# Shaping a minibinder against a plasmid stabilization protein

The target is a plasmid stabilization protein from a Pseudonocardiales bacterium, or possibly one domain of it. The binder is a 92-residue minibinder.

Target sequence: MPEVRIERAASKDLKRIGPGPERNRIVAGLRRLAEDAPNLDIKTIAGAVPGWFRLRIGEYRICYYRARHDGPDGPTTIYAVERIVPCGAFDAAAVSLPGQR

Starting binder: QEEEEEEEPLSPRERRRLARLVRRLAARKGLDPKKVSIVRAFKRGKNVYVLFFADPEGYFYRLSAEDLRSGKASSEDLEPDDGSAFFDREKL

The two are predicted to dock like this:
Amino acid sequence: MPEVRIERAASKDLKRIGPGPERNRIVAGLRRLAEDAPNLDIKTIAGAVPGWFRLRIGEYRICYYRARHDGPDGPTTIYAVERIVPCGAFDAAAVSLPGQR
Amino acid sequence: QEEEEEEEPLSPRERRRLARLVRRLAARKGLDPKKVSIVRAFKRGKNVYVLFFADPEGYFYRLSAEDLRSGKASSEDLEPDDGSAFFDREKL
């Protein structure tokens, strides 16, 4: 069962957005990602280390990666969210993603 | 102990050692070592935690910090990790 985890930078991004309808839409979109819902607007991120993806939710862009944990209870899929930024901030966020070449 | 210890960076020597171990681990798992990218690695408490991408999925592993520092670690000492050290405790 996939789960969504929030890295520190994305946690700060969510706190900056604050409670409200946009945050609710983002959370709903992340739940759909965890459910492998169809019709999500996902692309790779040009120039970033292969493994980074961008999910579009309205005016926001979510930078995430997918990871596997092979634990004693079997494999687990994690969608790990690094950044949640407005579209105008996406290019800056993308160049700051960990593992840059 | 979510806030007990800070992340500490690896030394250049430790980074080189870890990279060699991770590539060997990847090869044993049937992954292409040339496509391995170490995305994040740090020391916390007694462990080194590493996230690497390959094909291009991410993998979380951990290793004794002492074993890495001393040069006594092998790729078989890398253990799968649940990734919790990389995230806030808050969940959706």

The site is largely a sheet surface. The binder's strands meet the target's Tyr65 to His69, the loop around Pro50, and Pro98. Its C-terminal tail follows the target's Arg5 to Arg8 and reaches the helix bearing Val27 and Leu30.

Every structure and outcome here is a computational prediction, and none is a laboratory measurement. Each step mutates the working design, the best so far, and is compared with it.

## Step 1: p.Leu51Ser + p.Phe60Ile

Both binder residues lie in strands and pack against the target's Tyr65, with Phe60 also covering Ala67 and Ile78. The variant scores far below the working design. Ser51 hydrogen-bonds to Tyr65, while Ile60 keeps only Ala67. The hydrogen bond probably cannot repay the lost nonpolar burial.

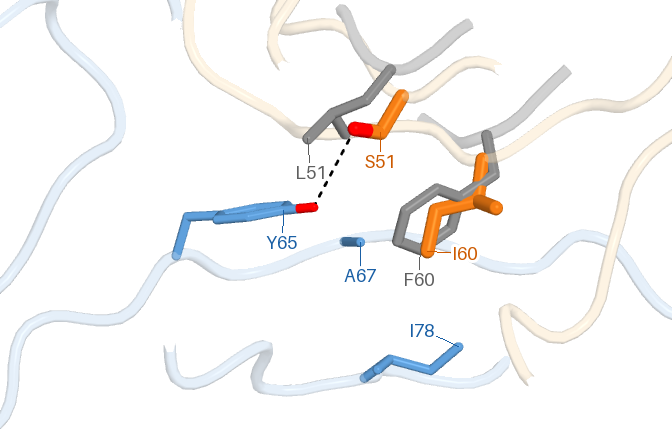
p.Leu51Ser + p.Phe60Ile beside the target's Tyr65, Ala67 and Ile78, with old side chains gray, new ones orange and target residues blue. These views use one predicted model apiece and draw its polar contacts as dashes; the text counts only contacts that most of the models share.

## Step 2: p.Phe53Tyr + p.Leu92Phe

The binder's strand residue Phe53 rests on the target's Val49, Gly51, Trp52 and Tyr65, and its terminal Leu92 on Ile6, Val27 and Leu30. This pair scores far below. Tyr53 gives up Val49 and Trp52 and picks up Pro50, whereas Phe92 keeps the leucine's partners. The added hydroxyl may suit that nonpolar patch poorly, or the terminal ring may be too bulky.

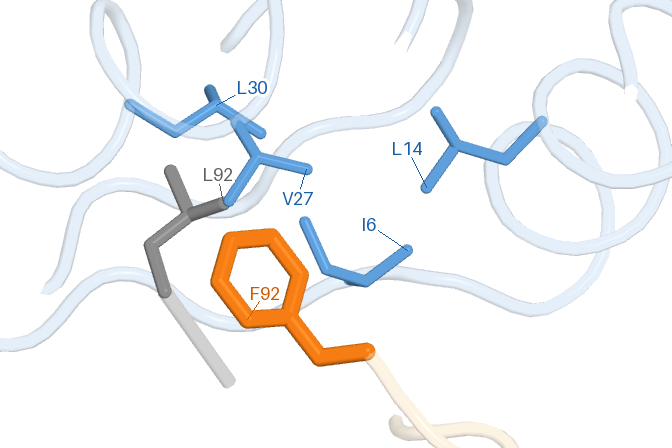
p.Leu92Phe near the target's Ile6, Val27 and Leu30, with the old binder laid onto the new pose.

## Step 3: p.Phe86Arg

Phe86, in the binder's tail, only grazes the target's Glu7. Arginine scores about level, so the working design stays. It gains a backbone hydrogen bond with the target's Arg8 but brings two positive charges close, and these effects may cancel.

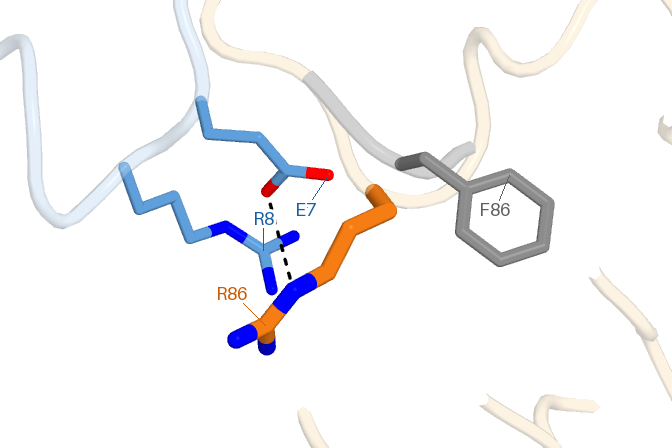
p.Phe86Arg beside the target's Glu7 and Arg8.

## Step 4: p.Arg44His + p.Lys91Arg

Neither the binder's strand residue Arg44 nor its tail residue Lys91 touches the target consistently. The outcome is essentially unchanged, and the pair is not kept. The replacements make no lasting contact either, which likely explains the tie.

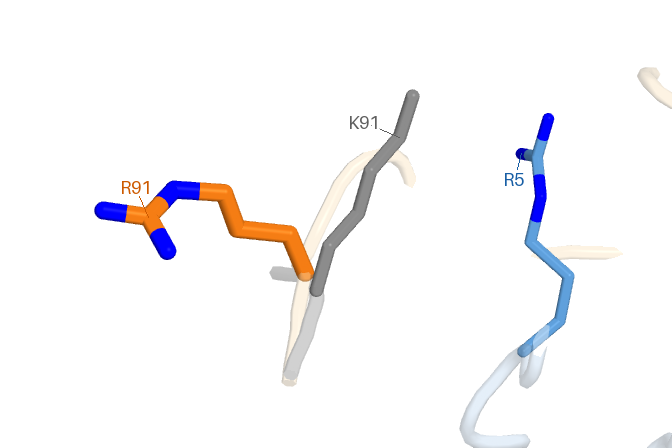
p.Lys91Arg and the target's Arg5.

## Step 5: p.Glu5Val + p.Asp88Ser

The binder's Glu5, in its N-terminal loop, has no regular partner. Its tail residue Asp88 pairs backbones with the target's Ile6, forms a salt bridge with Arg8 and hydrogen-bonds to Ser11. Scoring above the working design, this variant replaces it. Ser88 retains only the backbone bond, and Val5 stays out of contact, so the contacts do not explain the gain.

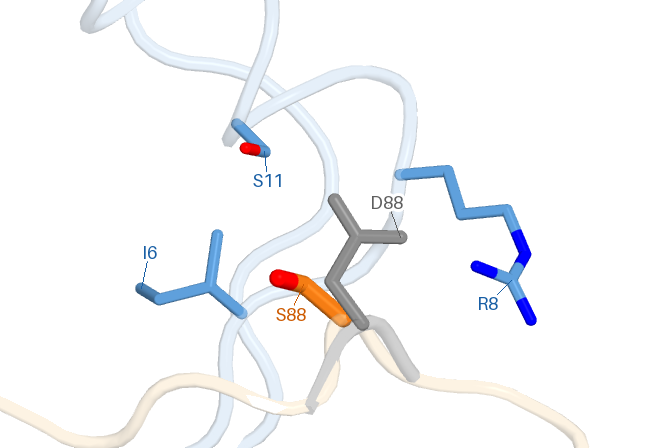
p.Asp88Ser with the target's Ile6, Arg8 and Ser11.

## Step 6: p.Glu57Pro + p.Asp82Phe

In the binder's third strand, Glu57 forms a salt bridge with the target's Arg66, while the loop residue Asp82 leans on His69. The result falls below the working design. Pro57 shifts to the target's Ala67 and Arg68, and Phe82 stays on His69. Proline may strain the strand just where it pairs with the target.

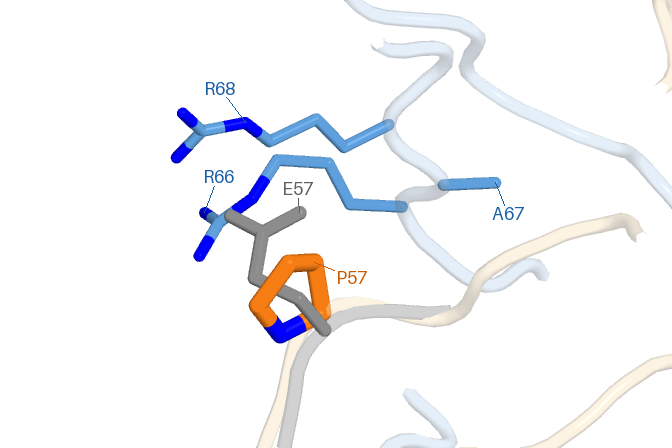
p.Glu57Pro near the target's Arg66, Ala67 and Arg68.

## Step 7: p.Gly58Gln + p.Phe87Leu

The binder's Gly58 makes backbone hydrogen bonds with the target's Arg66 and Arg68. In the tail, Phe87 lies against the target's Arg5, Ile6, Glu7 and Ala80. The variant scores far below, and its placement is too uncertain to read contacts from. Plausibly the close strand pairing leaves no room for a side chain at 58.

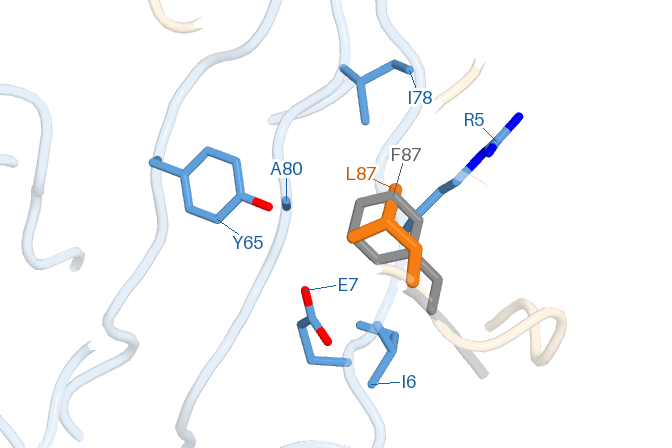
p.Phe87Leu with target residues including Arg5, Ile6, Glu7 and Ala80.

## Step 8: p.Pro56Glu

Pro56, in the loop before the binder's third strand, touches the target's Pro50 and Gly51. Glutamate scores above it and is carried forward. It keeps both partners and also reaches the target's Phe53. No salt bridge appears, so greater reach or a freer backbone is a likelier cause than charge.

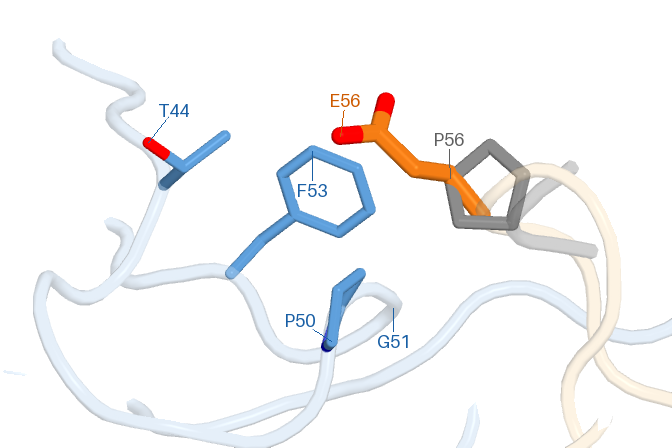
p.Pro56Glu beside the target's Pro50, Gly51 and Phe53.

## Step 9: p.Phe86Val + p.Phe87Leu + p.Leu92Ile

In the binder's tail, Phe86 brushes the target's Glu7, Phe87 covers Arg5 to Glu7 and Ala80, and Leu92 touches Ile6 and Leu30. The trio scores above the working design and takes its place.

Val86 remains peripheral, and Leu87 settles on the target's Arg5 and Ile78. Ile92 pairs backbones with the target's Val4 and packs against Val4, Ile6, Val27 and Leu30, while the binder's Ser88 rearranges its hydrogen bonds along Arg5 to Glu7. Smaller side chains may let the tail seat better, though no one mutation can be credited. Leucine's acceptance at 87 points to Gln58 as the problem in step 7.

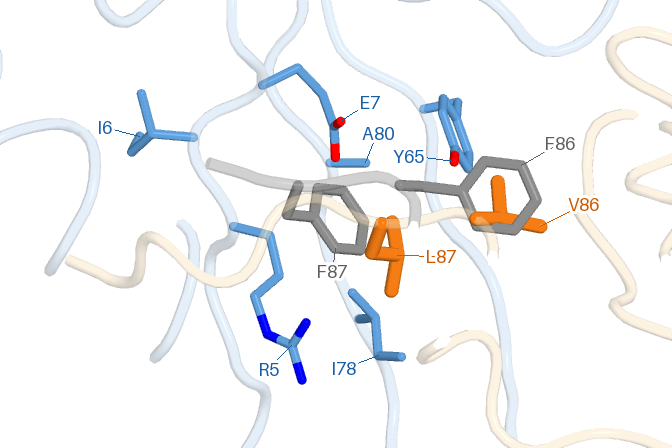
p.Phe86Val + p.Phe87Leu near the target's Arg5, Glu7, Tyr65 and Ile78.

## Step 10: p.Ser88Asp + p.Ile92Leu

The binder's Ser88 hydrogen-bonds along the target's Arg5 to Glu7, and Ile92 sits among Val4, Ile6, Val27 and Leu30. Restoring the original residues scores below the working design. Asp88 merely rests on the target's Glu7 and Arg8, and Leu92 moves to Ile6 and Leu14, losing the Val4 backbone bond. The tail seems to slip without serine's hydrogen bonds.

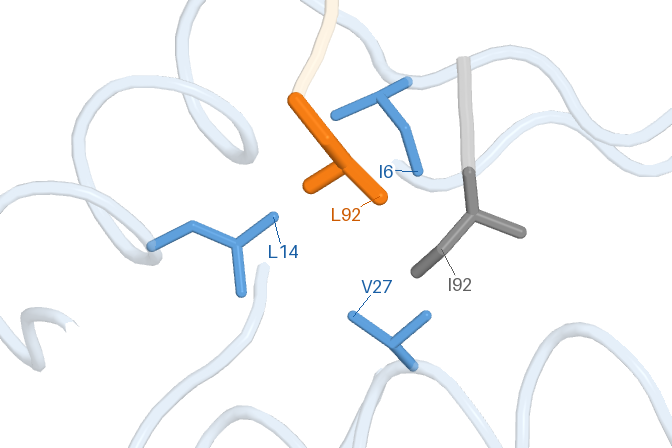
p.Ile92Leu near the target's Ile6, Leu14 and Val27, with the old binder laid onto the new pose.

## Step 11: p.Leu51Asn + p.Ile92Phe

The binder's Leu51 covers the target's Tyr65, and Ile92 occupies the nonpolar patch by Val4 and Leu30. Together the mutations score far below. Phe92 preserves the isoleucine's contacts, but Asn51 trades packing for a hydrogen bond to Tyr65. The echo of step 1 suggests that 51 should be nonpolar, although Phe92 has also appeared in a large drop before.

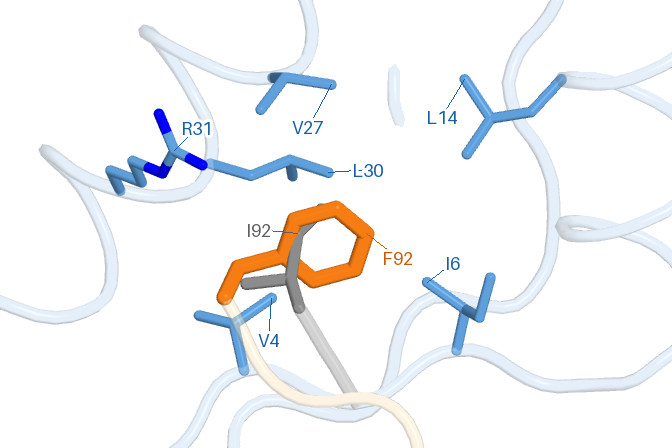
p.Ile92Phe among the target's Val4, Ile6, Val27 and Leu30.

## Step 12: p.Glu56Gly + p.Lys91Val

The binder's Glu56 lies on the target's Pro50 and Phe53. Lys91 now forms a salt bridge with the target's Glu3 and rests against Arg5 despite their like charges. This variant scores below. Gly56 hardly reaches the target, and Val91 keeps both neighbors without the salt bridge. Either loss could account for the decline.

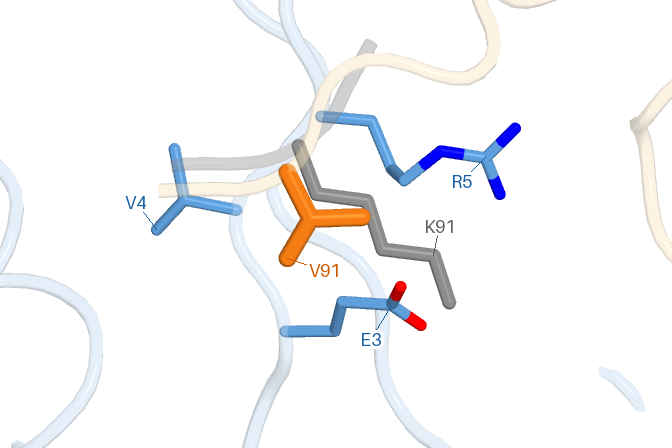
p.Lys91Val beside the target's Glu3, Val4 and Arg5.

## Step 13: p.Glu57Ile + p.Ile92Leu

The binder's Glu57 forms salt bridges with the target's Arg66 and Arg68, while Ile92 holds Val4, Ile6, Val27 and Leu30. The pair scores above the working design and is adopted. Ile57 packs against Arg66, and Leu92 keeps the Val4 backbone bond while touching Val4, Leu30 and Arg31.

Isoleucine favors strands and can lie along an arginine's aliphatic stem, which may outweigh the lost charge pairing. Leu92 also appeared in step 10, so the aspartate is the likelier cause of that decline.

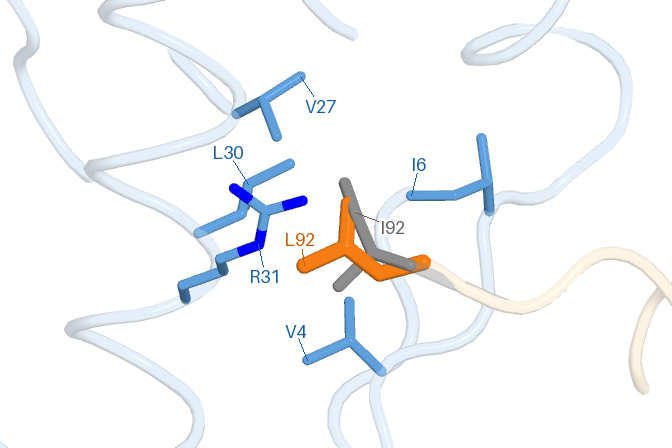
p.Ile92Leu with the target's Val4, Leu30 and Arg31.

## Step 14: p.Arg40Lys + p.Asp81Lys + p.Lys91Glu

In the binder's strands, Arg40 packs on the target's Pro98 and Asp81 has a backbone hydrogen bond with His69. Lys91 pairs with the target's Glu3. The combination lands far below the working design.

Both new lysines keep the old contacts, and Lys40 adds salt bridges to the target's Glu7 and Glu82. Glu91, however, leaves Glu3 and just skims Arg23, and the binder's Ser88 loses hydrogen bonds. Charge reversal may push the tail out of place.

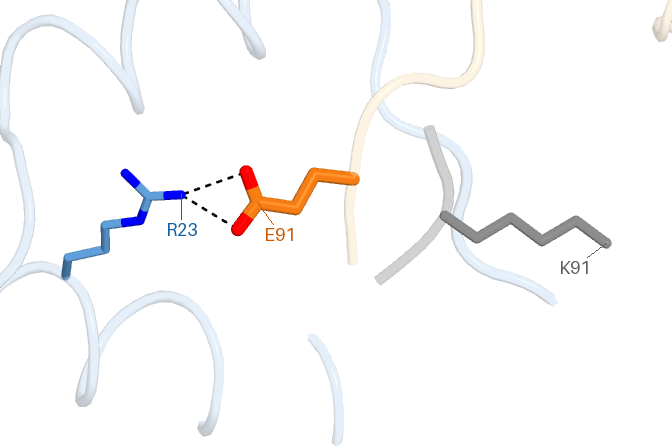
p.Lys91Glu and the target's Arg23, with the old binder laid onto the new pose.

## Step 15: p.Asp82His + p.Ser88Val + p.Glu90Leu

The binder's Asp82 touches the target's His69, and Ser88 bonds along Arg5 to Glu7. Glu90 pairs backbones with the target's Ile6 and hydrogen-bonds to Ser11. These mutations score far below. His82 extends to the target's Gly71 and Pro72, but Val88 makes only a backbone bond with Ile6, Leu90 only packs there, and the binder's Lys91 loses Glu3. Polar side chains probably help hold the tail in register.

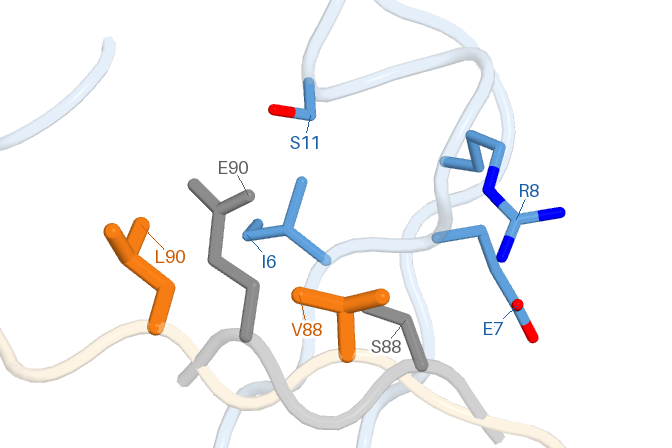
p.Ser88Val + p.Glu90Leu along the target's Ile6, Glu7, Arg8 and Ser11.

## Step 16: p.Val39Tyr + p.Ile57Asp + p.Lys91Ile

Val39, in the binder's first strand, rests on the target's Pro98 and pairs backbones with Gly99. The binder's Ile57 lies on Arg66, and its Lys91 pairs with Glu3. The variant scores far below.

Tyr39 takes over the target's Val49 and Trp52, which the binder's Phe53 loses, suggesting crowding. Ile91 moves to the target's Ile6 without a salt bridge. Asp57 forms salt bridges with Arg66 and Arg68, but these do not rescue the design.

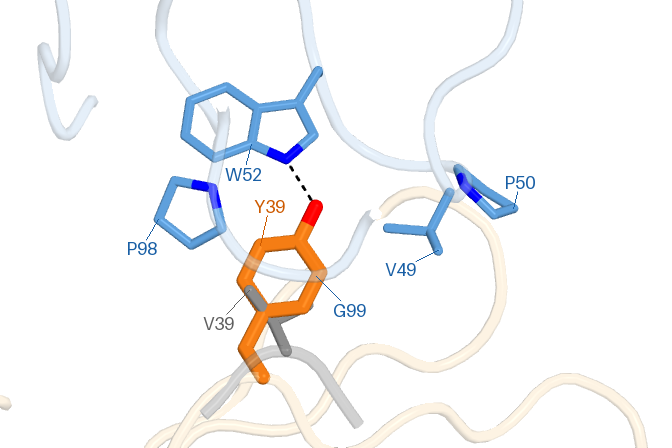
p.Val39Tyr near the target's Val49, Trp52, Pro98 and Gly99.

## Step 17: p.Lys29His + p.Tyr61Arg

Lys29, on the binder's helix, forms a salt bridge with the target's Asp70, while the strand residue Tyr61 has no consistent partner. The pair scores below. Neither new residue engages the target, and the binder's Val39 loses its bond to Gly99. Histidine, shorter and mostly neutral, is probably a poor partner for Asp70.

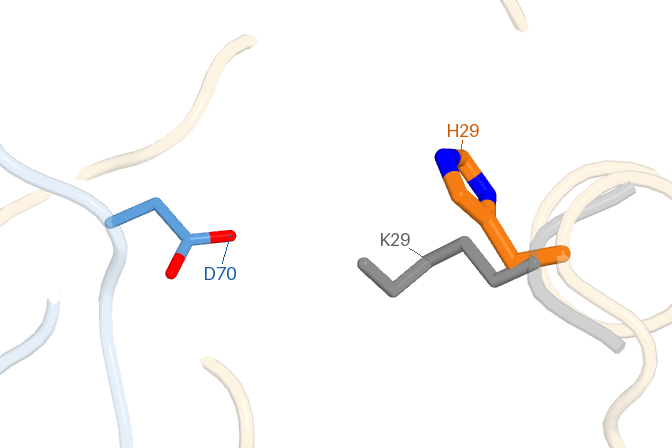
p.Lys29His and the target's Asp70.

## The final design

The best design comes from step 13. It carries p.Glu5Val + p.Pro56Glu + p.Glu57Ile + p.Phe86Val + p.Phe87Leu + p.Asp88Ser, with position 92 back at leucine. It scores far above the start, and its interface is predicted with confidence.

Final binder: QEEEVEEEPLSPRERRRLARLVRRLAARKGLDPKKVSIVRAFKRGKNVYVLFFADEIGYFYRLSAEDLRSGKASSEDLEPDDGSAVLSREKL

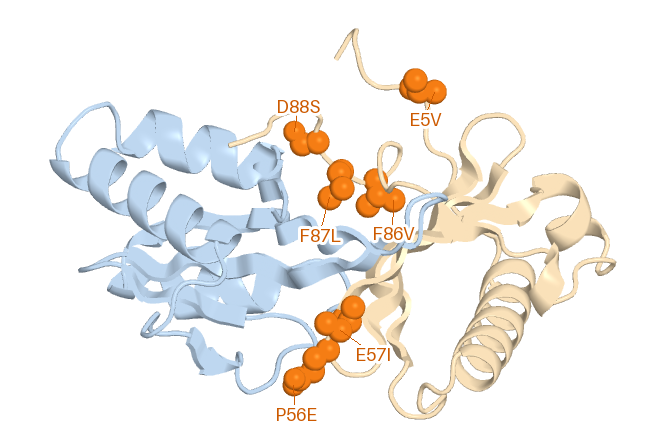
The final complex, with the target pale blue, the binder pale orange and side chains that differ from the start as orange spheres.

## What this target wants

Most mutations came in groups, so preferences at single positions are inferences. On the binder's sheet, the predictions favor nonpolar Leu51, Phe53 and Phe60 over the target's Val49, Trp52, Tyr65 and Ala67, with a compact Val39 at Pro98. They favor glycine at 58 for backbone pairing with the target's Arg66 and Arg68, strand-forming isoleucine at 57, and a side chain at 56 long enough to reach the target's Phe53.

In the binder's tail, they favor leucine at 87, hydrogen-bonding Ser88 and Glu90 along the target's first strand, and leucine or isoleucine at 92 near Val4 and Leu30. Binder lysines at 29 and 91 complement the target's Asp70 and Glu3.

The predictions argue against polar residues at binder position 51, proline at 57, glutamine at 58, added aromatic bulk at 39, 53 or 92, and a negative charge at 88 or 91. Across these models, extra salt bridges are a poorer guide than preserved packing and backbone hydrogen bonds.